Mutating a nanobody against a bacterial rhodanese

The target is a rhodanese from Bacteriovoracales, and the sequence used may represent just one domain of the protein. The binder is a 118-residue nanobody (VHH). All structures and outcomes here are computed predictions, with no affinity measurements behind them.

Target sequence: MHKVSSKEIAKDLAQGKIILIDVREKDEIQAGMIKDAHWFALSKFKANPSWKEEFKKLTKGKEILLYCRSGARSGRVKEILEKEGISAKNIGGYMHLKDQLPTTK

Starting nanobody: EVQLVESGGGLVQAGGSLRLSCAASGSSFDDGFMRWYRQAPGKQRELVASIAASGVTYYVDSVKGRFTISRDNAENTLYLQMNSLKPEDTAVYYCWDTDRYNLGEEYWGQGTQVTVSS

In silico complex, binder last:
């Protein structure tokens, strides 16, 4: 799990250097999500055959930071991406991040 | 449907000021980051300024200290205050937003022309 400061995340988001991806499922993001994050659920990597094209379009030109509830699912997503030659960082769980960054709820 | 409408552009003398507005309509004004881009004739569209949900701002070096990005979430409006304008600021300025729930679908305004004469 990659440690990052919330100040650095906010700065890099504002600069357009990074994209922050919430890989939780729909009911979880409806209960709250990091405001500047983009939603791309773990289930899309398994069930959606077009996920590679969609994900590459979404993340084009940016460093990819992943989070989920606790870090386990985002770690799995990181492994999936690495098999496809896509570098990403697992920055852990929403429960910790929500105390440091603005949320939708 | 999402619409972004820029206004406030025009012809101004070097050293002058303009305030651009971007009114968001429809159901998509989100609570994430928004941006201003510009495109000068014969050049690629470039990021000018960004404001994150936290309120943290970013400016390209060429506009730092002269431009200020801000927004009014109650009015669904993004602003760009442009001071000490230079001829090289001449461009079409675009408001930008994205649907963070739908594969990052991008929304652009039609643009507002800013022309700075020397």
């Amino acid at each position: 799990m990659h440690k990052v400061s919330s100040k650095e995340i906010a700065k890099d988001l504002a600069q357009g250097k990074i994209i922050l991806i919430d890989v939780r499922e729909k009911d979880e993001i409806q209960a709250g999500m990091i405001k500047d994050a983009h939603w791309f659920a773990l289930s899309k990597f398994k069930a959606n055959p077009s996920w590679k094209e969609e994900f590459k379009k979404l993340t084009k030109g940016k460093e990819i930071l992943l989070y989920c509830r606790s870090g386990a699912r985002s770690g799995r997503v990181k492994e999936i991406l690495e098999k496809e030659g896509i570098s990403a960082k697992n920055i852990g769980g929403y429960m910790h991040l929500k105390d440091q960054l603005p949320t939708t709820k | 449907e999402v619409q972004l409408v820029e206004s406030g552009g025009g012809l101004v003398q070097a050293g002058g000021s303009l305030r651009l507005s971007c009114a968001a309509s429809g159901s998509s004004f989100d609570d994430g980051f928004m941006r201003w881009y510009r495109q000068a004739p014969g050049k690629q569209r470039e990021l000018v300024a960004s404001i994150a949900a936290s309120g943290v701002t970013y400016y390209v070096d060429s506009v730092k200290g002269r431009f200020t990005i801000s927004r009014d979430n109650a009015e669904n409006t993004l602003y760009l205050q442009m001071n000490s304008l230079k001829p090289e600021d001449t461009a079409v300025y675009y408001c930008w937003d994205t649907d963070r729930y739908n594969l990052g679908e991008e929304y652009w305004g039609q643009g507002t022309q800013v022309t700075v004469s020397s």

The site on the target centers on K35 and D36 in a loop and the following strand, A37 to F40. Around them lie the helical residues A10, A14, Q15, I29 and E54 and the loop residues M33 and P102. Numbering is sequential along each chain and follows no antibody scheme. Every mutation is in the nanobody, and each design is compared with the reference, the best design up to that point.

1. Y101K changes a CDR3 tyrosine that rests against target I29 and M33. The calculation strongly favors it, and this design becomes the reference. The lysine keeps both neighbors, while binder F33 gains contact with target H38. Lysine's long hydrocarbon stem can plausibly cover these nonpolar residues with its charge left in water, but the contacts do not explain so large a gain.

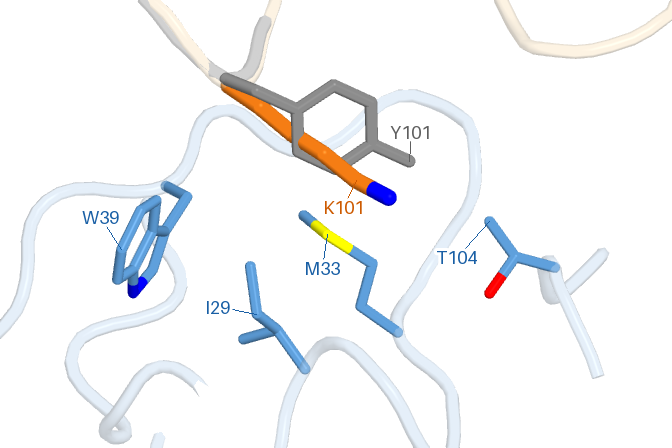
Y101K beside target I29, M33 and W39, with the old side chain gray, the new one orange and target residues blue. In every panel, a dashed line is a polar contact in that particular model; the text goes by what most predictions agree on, which may be fewer bonds.

2. D30S/L103W alters a CDR1 aspartate whose backbone hydrogen-bonds to target K35, and a CDR3 leucine lying against target F40 and E54. The pair is predicted to be harmless but no improvement, so the reference stays. The serine has no lasting target contact, while the tryptophan keeps the leucine's partners and reaches target K44. There seems to be room for a large ring, though the two effects could offset each other.

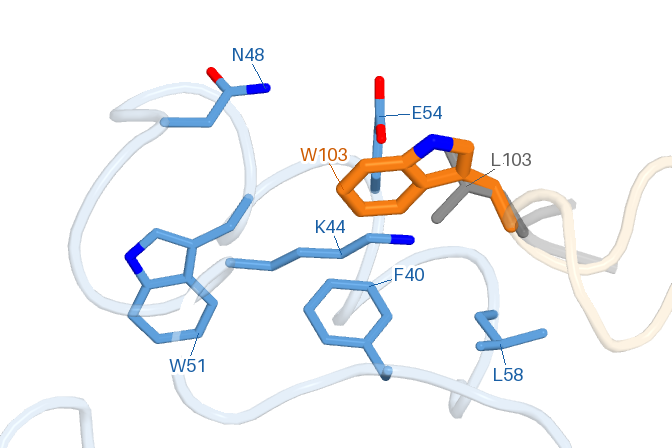
L103W among target F40, K44, E54 and L58.

3. T98S removes a methyl group from a CDR3 threonine that only grazes target H38. The predicted loss is large, and the nanobody can no longer be placed reliably on the target. So faint a contact hardly accounts for this. The branched threonine may instead help to shape the base of CDR3.

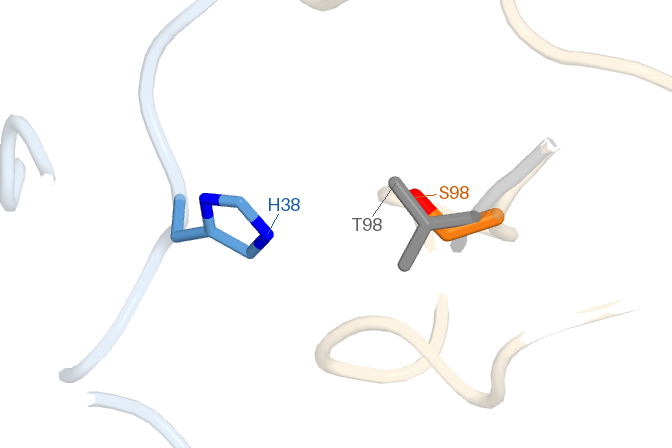
T98S near target H38, overlaid on the reference pose.

4. T98D puts an acid in place of the same threonine at the edge of target H38. It is strongly disfavored by the calculation, which finds no dependable binding mode. Aspartate, like serine, lacks threonine's methyl-bearing branch, and its charge may be costly in a partly enclosed position.

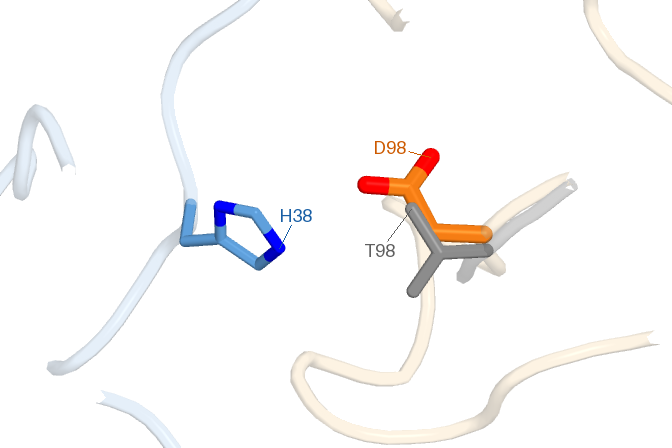
T98D near target H38, overlaid on the reference pose.

5. D30T/S50V changes the aspartate whose backbone bonds to target K35, and a CDR2 serine that hydrogen-bonds to the backbone of target A14. The result is a predicted loss. T30 keeps its backbone bond, but V50, lacking a hydroxyl, merely leans on A14. Binder D31 gains a backbone bond with target D36 and contact with target T104. Meanwhile binder F33 leaves target H38, and binder A53 loses its bond to D36 and its contact with target P102. The missing hydroxyl may cause this shift, though neither mutation is tested alone.

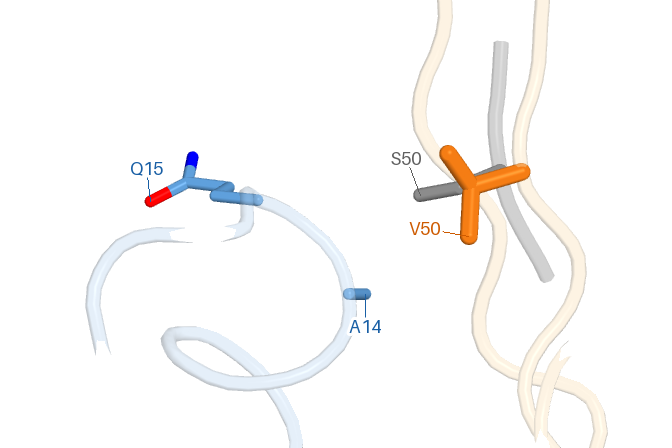
S50V beside target A14 and Q15.

6. R100G strips the side chain from a CDR3 arginine that lies along target D36, A37 and H38 and hydrogen-bonds to the backbone of target K35. Its own backbone pairs with that of target W39. The mutation is predicted to be very harmful, and no reliable complex emerges. Glycine probably both uncovers this surface and loosens the backbone that meets W39.

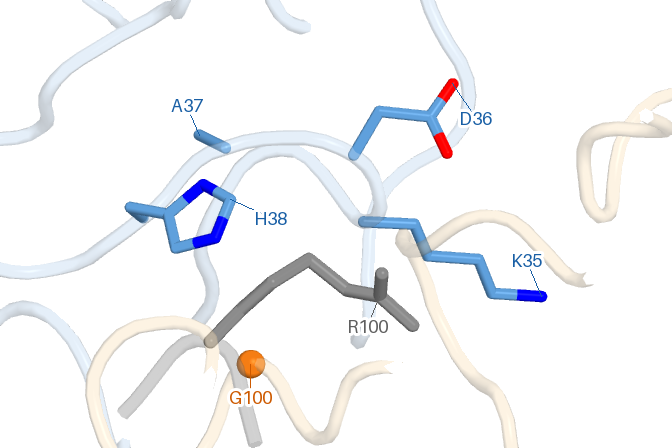
R100G beside target K35 to H38, overlaid on the reference pose.

7. G32K adds a long, charged side chain to a CDR1 glycine that just brushes target K35 and D36. The calculation strongly disfavors it and leaves the binding geometry uncertain. A salt bridge to D36 might look possible, but K35 carries a like charge, and the loop may need glycine's small size or backbone freedom.

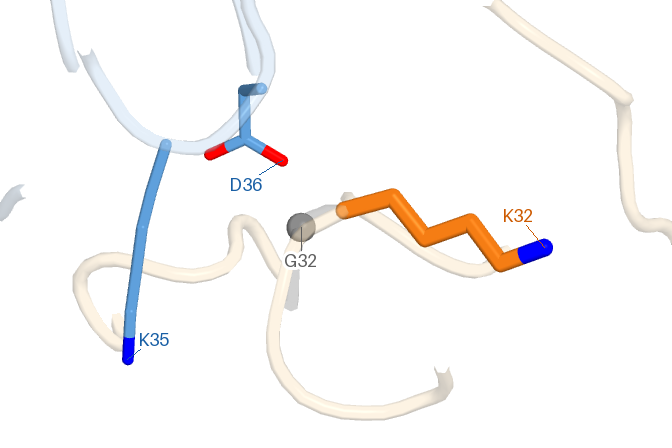
G32K beside target K35 and D36.

8. A52K lengthens a CDR2 alanine in marginal contact with target A10 and D36. A large loss is predicted, with no trustworthy placement of the nanobody. The alanine probably occupies a space too shallow for lysine, a reminder that light contact need not mean spare room.

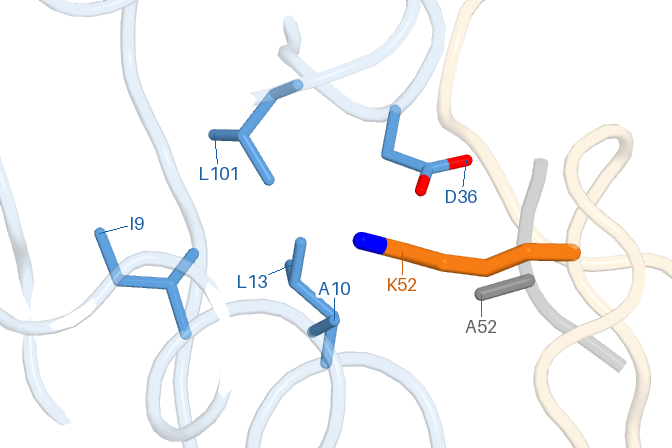
A52K near target A10, L13 and D36, overlaid on the reference pose.

9. L103F makes an aromatic residue of the leucine next to target F40 and E54. The prediction is essentially unchanged, and the reference stands. Like tryptophan, phenylalanine keeps these partners and adds target K44, while binder R100 loses its bond to the target K35 backbone. Leucine apparently already covers the useful part of this patch.

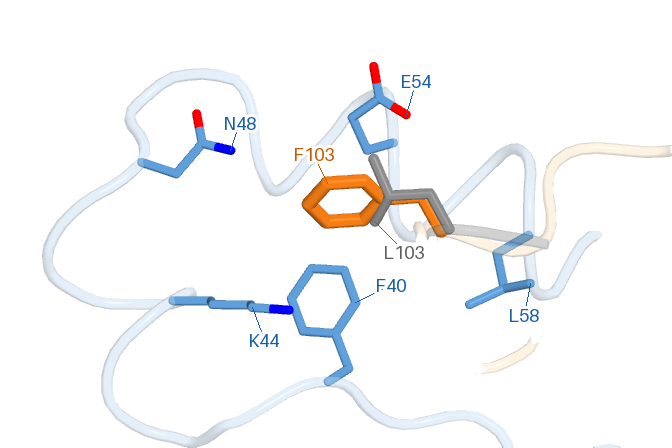
L103F among target F40, K44 and E54.

10. V56I/R100M enlarges a CDR2 valine resting on target A10 and replaces the arginine that spans target K35 to W39. The pair is predicted to be very harmful, and the model settles on no convincing complex. Methionine offers a long chain without arginine's charge or hydrogen-bond donors, which may matter beside the acidic D36. The isoleucine could also contribute.

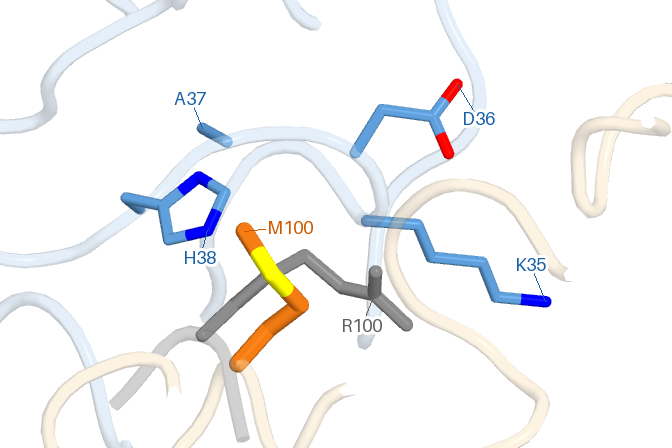
R100M beside target K35 to H38, overlaid on the reference pose.

11. D31L/F33A changes two CDR1 residues. The aspartate lightly touches target K35 and D36, while the phenylalanine lies against target D36 and H38 and bonds to D36 through its backbone. This is a predicted gain, and both mutations join Y101K in the new reference. L31 only skims K35, and A33 keeps the backbone bond without the ring's contacts. Binder A52 now sits against target A14, while binder R100 gives up its bond to K35. Removing an acid near D36 may ease repulsion, or removing the ring may allow a closer fit, but the credit cannot be divided.

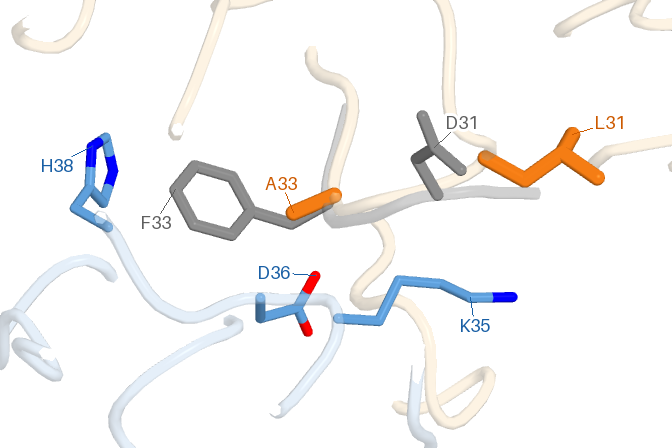
D31L/F33A beside target K35, D36 and H38.

12. S54T adds a methyl group to a CDR2 serine that touches target P102. It is disfavored by the calculation. The threonine retains P102 and also meets target A10, so added contact brings no benefit here. Its branch may crowd the tip of CDR2 between these residues.

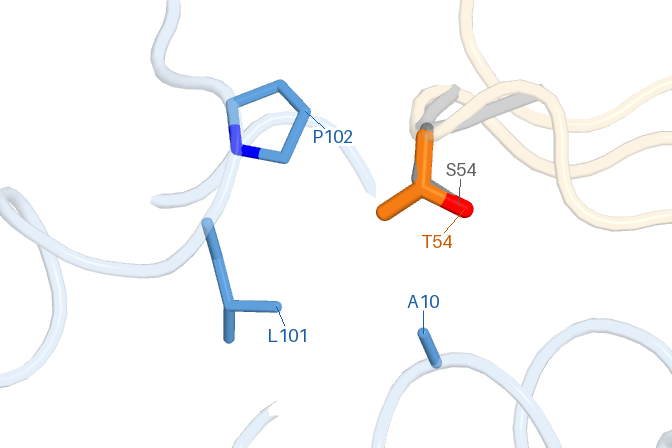
S54T near target A10, L101 and P102.

13. G32F/R100P replaces the glycine bordering target K35 and D36, and the arginine that covers target D36 to H38 and pairs with the target W39 backbone. The predicted loss is large, and the nanobody's position becomes uncertain. Either change could suffice: phenylalanine adds bulk where lysine was already disfavored, and proline lacks both arginine's reach and a backbone NH.

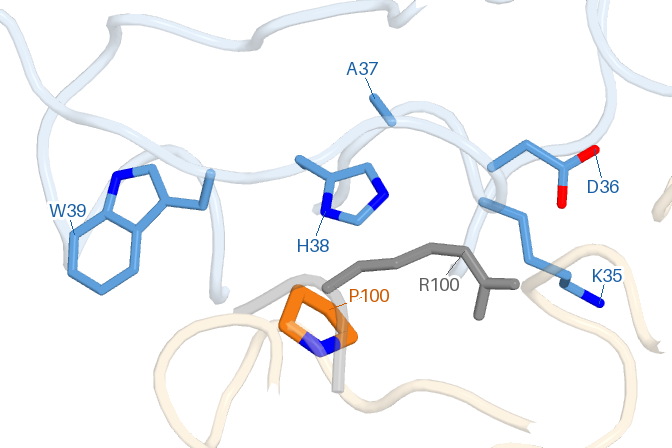
R100P beside target K35 to W39, overlaid on the reference pose.

14. A52L enlarges the CDR2 alanine that now sits against target A14. It is predicted to be very harmful. The leucine touches target A10, L13, A14 and D36, which might pass for a well-filled hydrophobic pocket. Taken with the lysine result, however, it suggests that a larger side chain, charged or not, keeps CDR2 from seating properly.

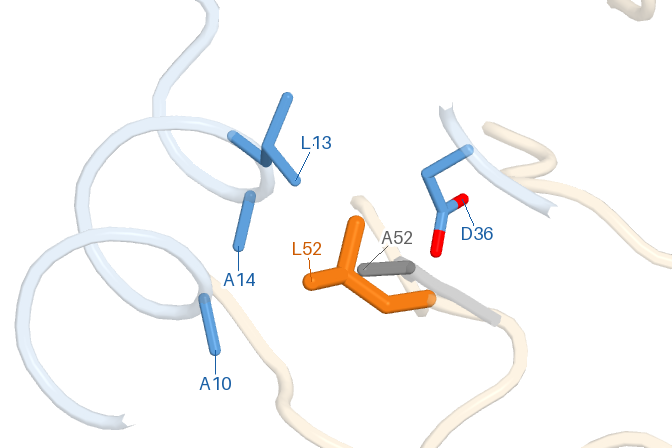
A52L among target A10, L13, A14 and D36.

15. Y58Q replaces a CDR2 tyrosine lying across target A14 and Q15. The calculation strongly disfavors the exchange. Glutamine reaches the same residues, so the identity of the neighbors does not explain the loss. A broad, rigid ring probably covers this end of the helix better than a flexible amide.

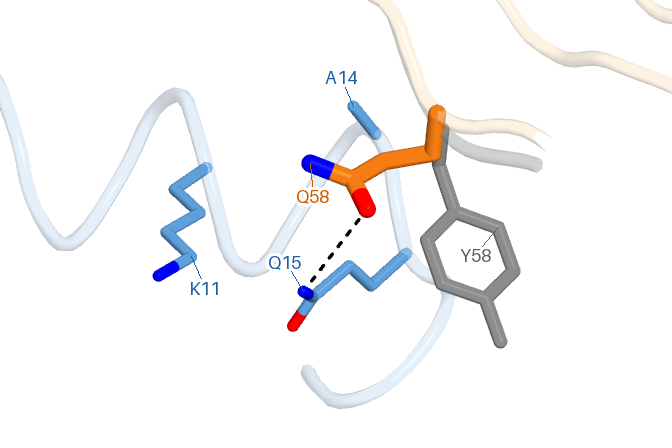
Y58Q beside target K11, A14 and Q15.

16. Y58G/K101L removes that ring from target A14 and Q15 and changes the CDR3 lysine, which in this reference contacts target I29, M33 and W39. A large loss is predicted, without a credible binding mode. Losing the tyrosine could be enough, so this design says little about whether leucine suits position 101.

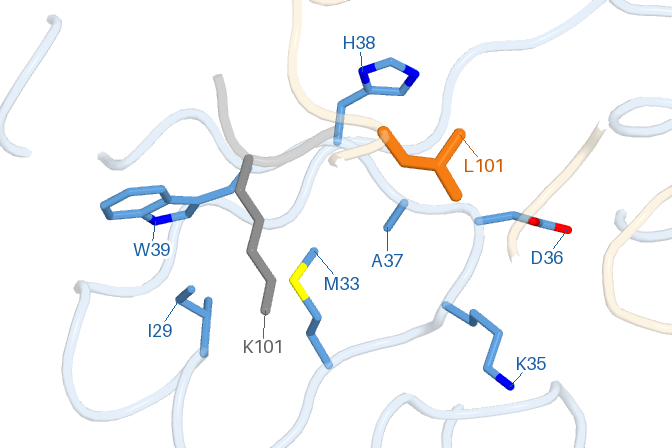
K101L near target I29, M33 and W39, overlaid on the reference pose.

17. D30Q/T98Q replaces the aspartate, now only just in reach of target K35, and the threonine that grazes target H38. The pair is predicted to be harmful, though the nanobody still docks. Q30 makes no persistent contact, while Q98 rests on H38 and hydrogen-bonds to it. Binder R100 gains bonds to H38 and the target D36 backbone, but binder K101 leaves target M33. The new bonds may come at the cost of a shifted CDR3, although the part played by D30Q is unknown.

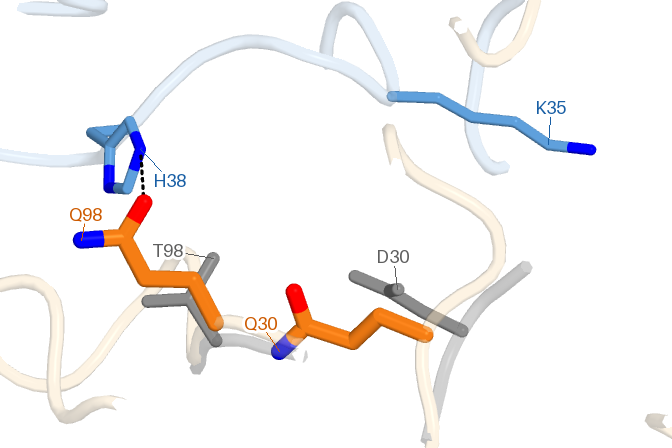
D30Q/T98Q near target K35 and H38.

18. S50T/S54K changes two CDR2 serines, the first bonded to the backbone of target A14 and the second touching target P102. The calculation strongly disfavors the pair and yields no dependable pose. Threonine retains a hydroxyl, but both replacements add bulk. Crowding would fit the earlier results at these positions, though either mutation could be responsible.

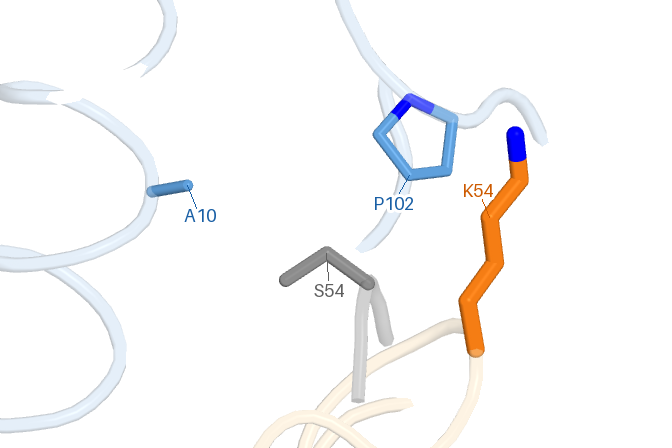
S54K near target A10 and P102.

19. Y58M puts a flexible, nonpolar side chain in place of the tyrosine over target A14 and Q15. The predicted loss is large, and the complex cannot be modelled with confidence. With polar glutamine and nonpolar methionine both disfavored, the tyrosine's flat shape, and perhaps its hydroxyl, seems to matter more than hydrophobicity alone.

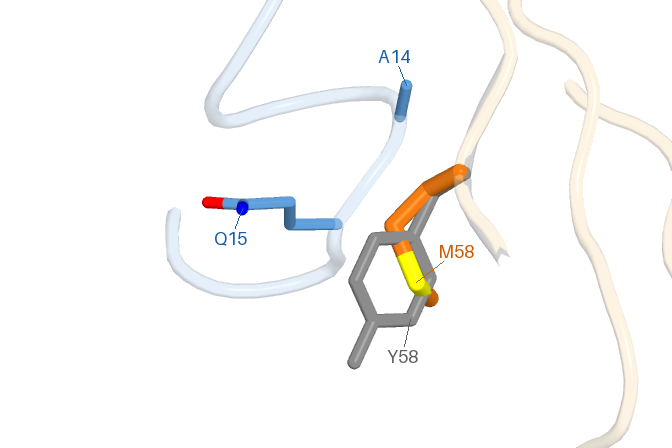
Y58M beside target A14 and Q15, overlaid on the reference pose.

The best design overall is design 11, which carries D31L/F33A/Y101K. The calculation strongly favors it over the starting nanobody and models its interface with confidence.

Final nanobody: EVQLVESGGGLVQAGGSLRLSCAASGSSFDLGAMRWYRQAPGKQRELVASIAASGVTYYVDSVKGRFTISRDNAENTLYLQMNSLKPEDTAVYYCWDTDRKNLGEEYWGQGTQVTVSS

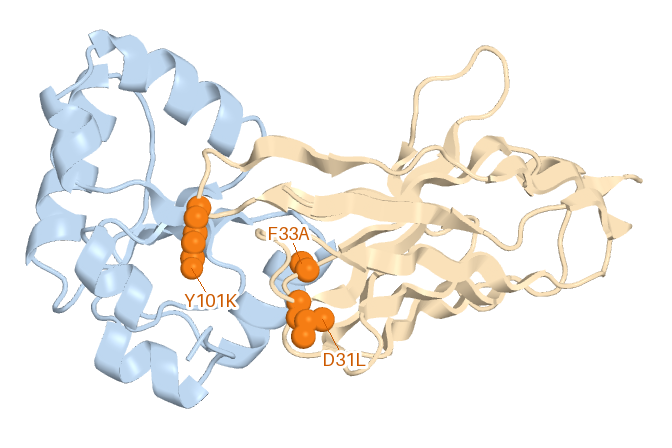
The final complex, with the target pale blue, the nanobody pale orange and side chains that differ from the start as orange spheres.

The predictions favor a binder that grips target D36 through the backbones of its residues 33 and 53, and target W39 through the backbone of residue 100. In CDR3 they favor arginine at 100 along target D36 to H38, threonine at 98, and lysine over tyrosine at 101 against target I29, M33 and W39. Position 103, on target F40 and E54, accepts leucine or a larger aromatic residue about equally. In CDR1 they favor glycine at 32, and leucine at 31 together with alanine at 33.

Against target A10, A14, Q15 and P102, the predictions favor a compact CDR2, with alanine at 52, serine at 54 and, less certainly, serine at 50 to bond to the A14 backbone. Beside these, tyrosine at 58 covers A14 and Q15. They disfavor added bulk at binder positions 32, 52 and 54, and every tested design that replaces T98, R100 or Y58. Extra contacts alone bring no predicted advantage, and small side chains that fit closely appear to matter as much as the large ones.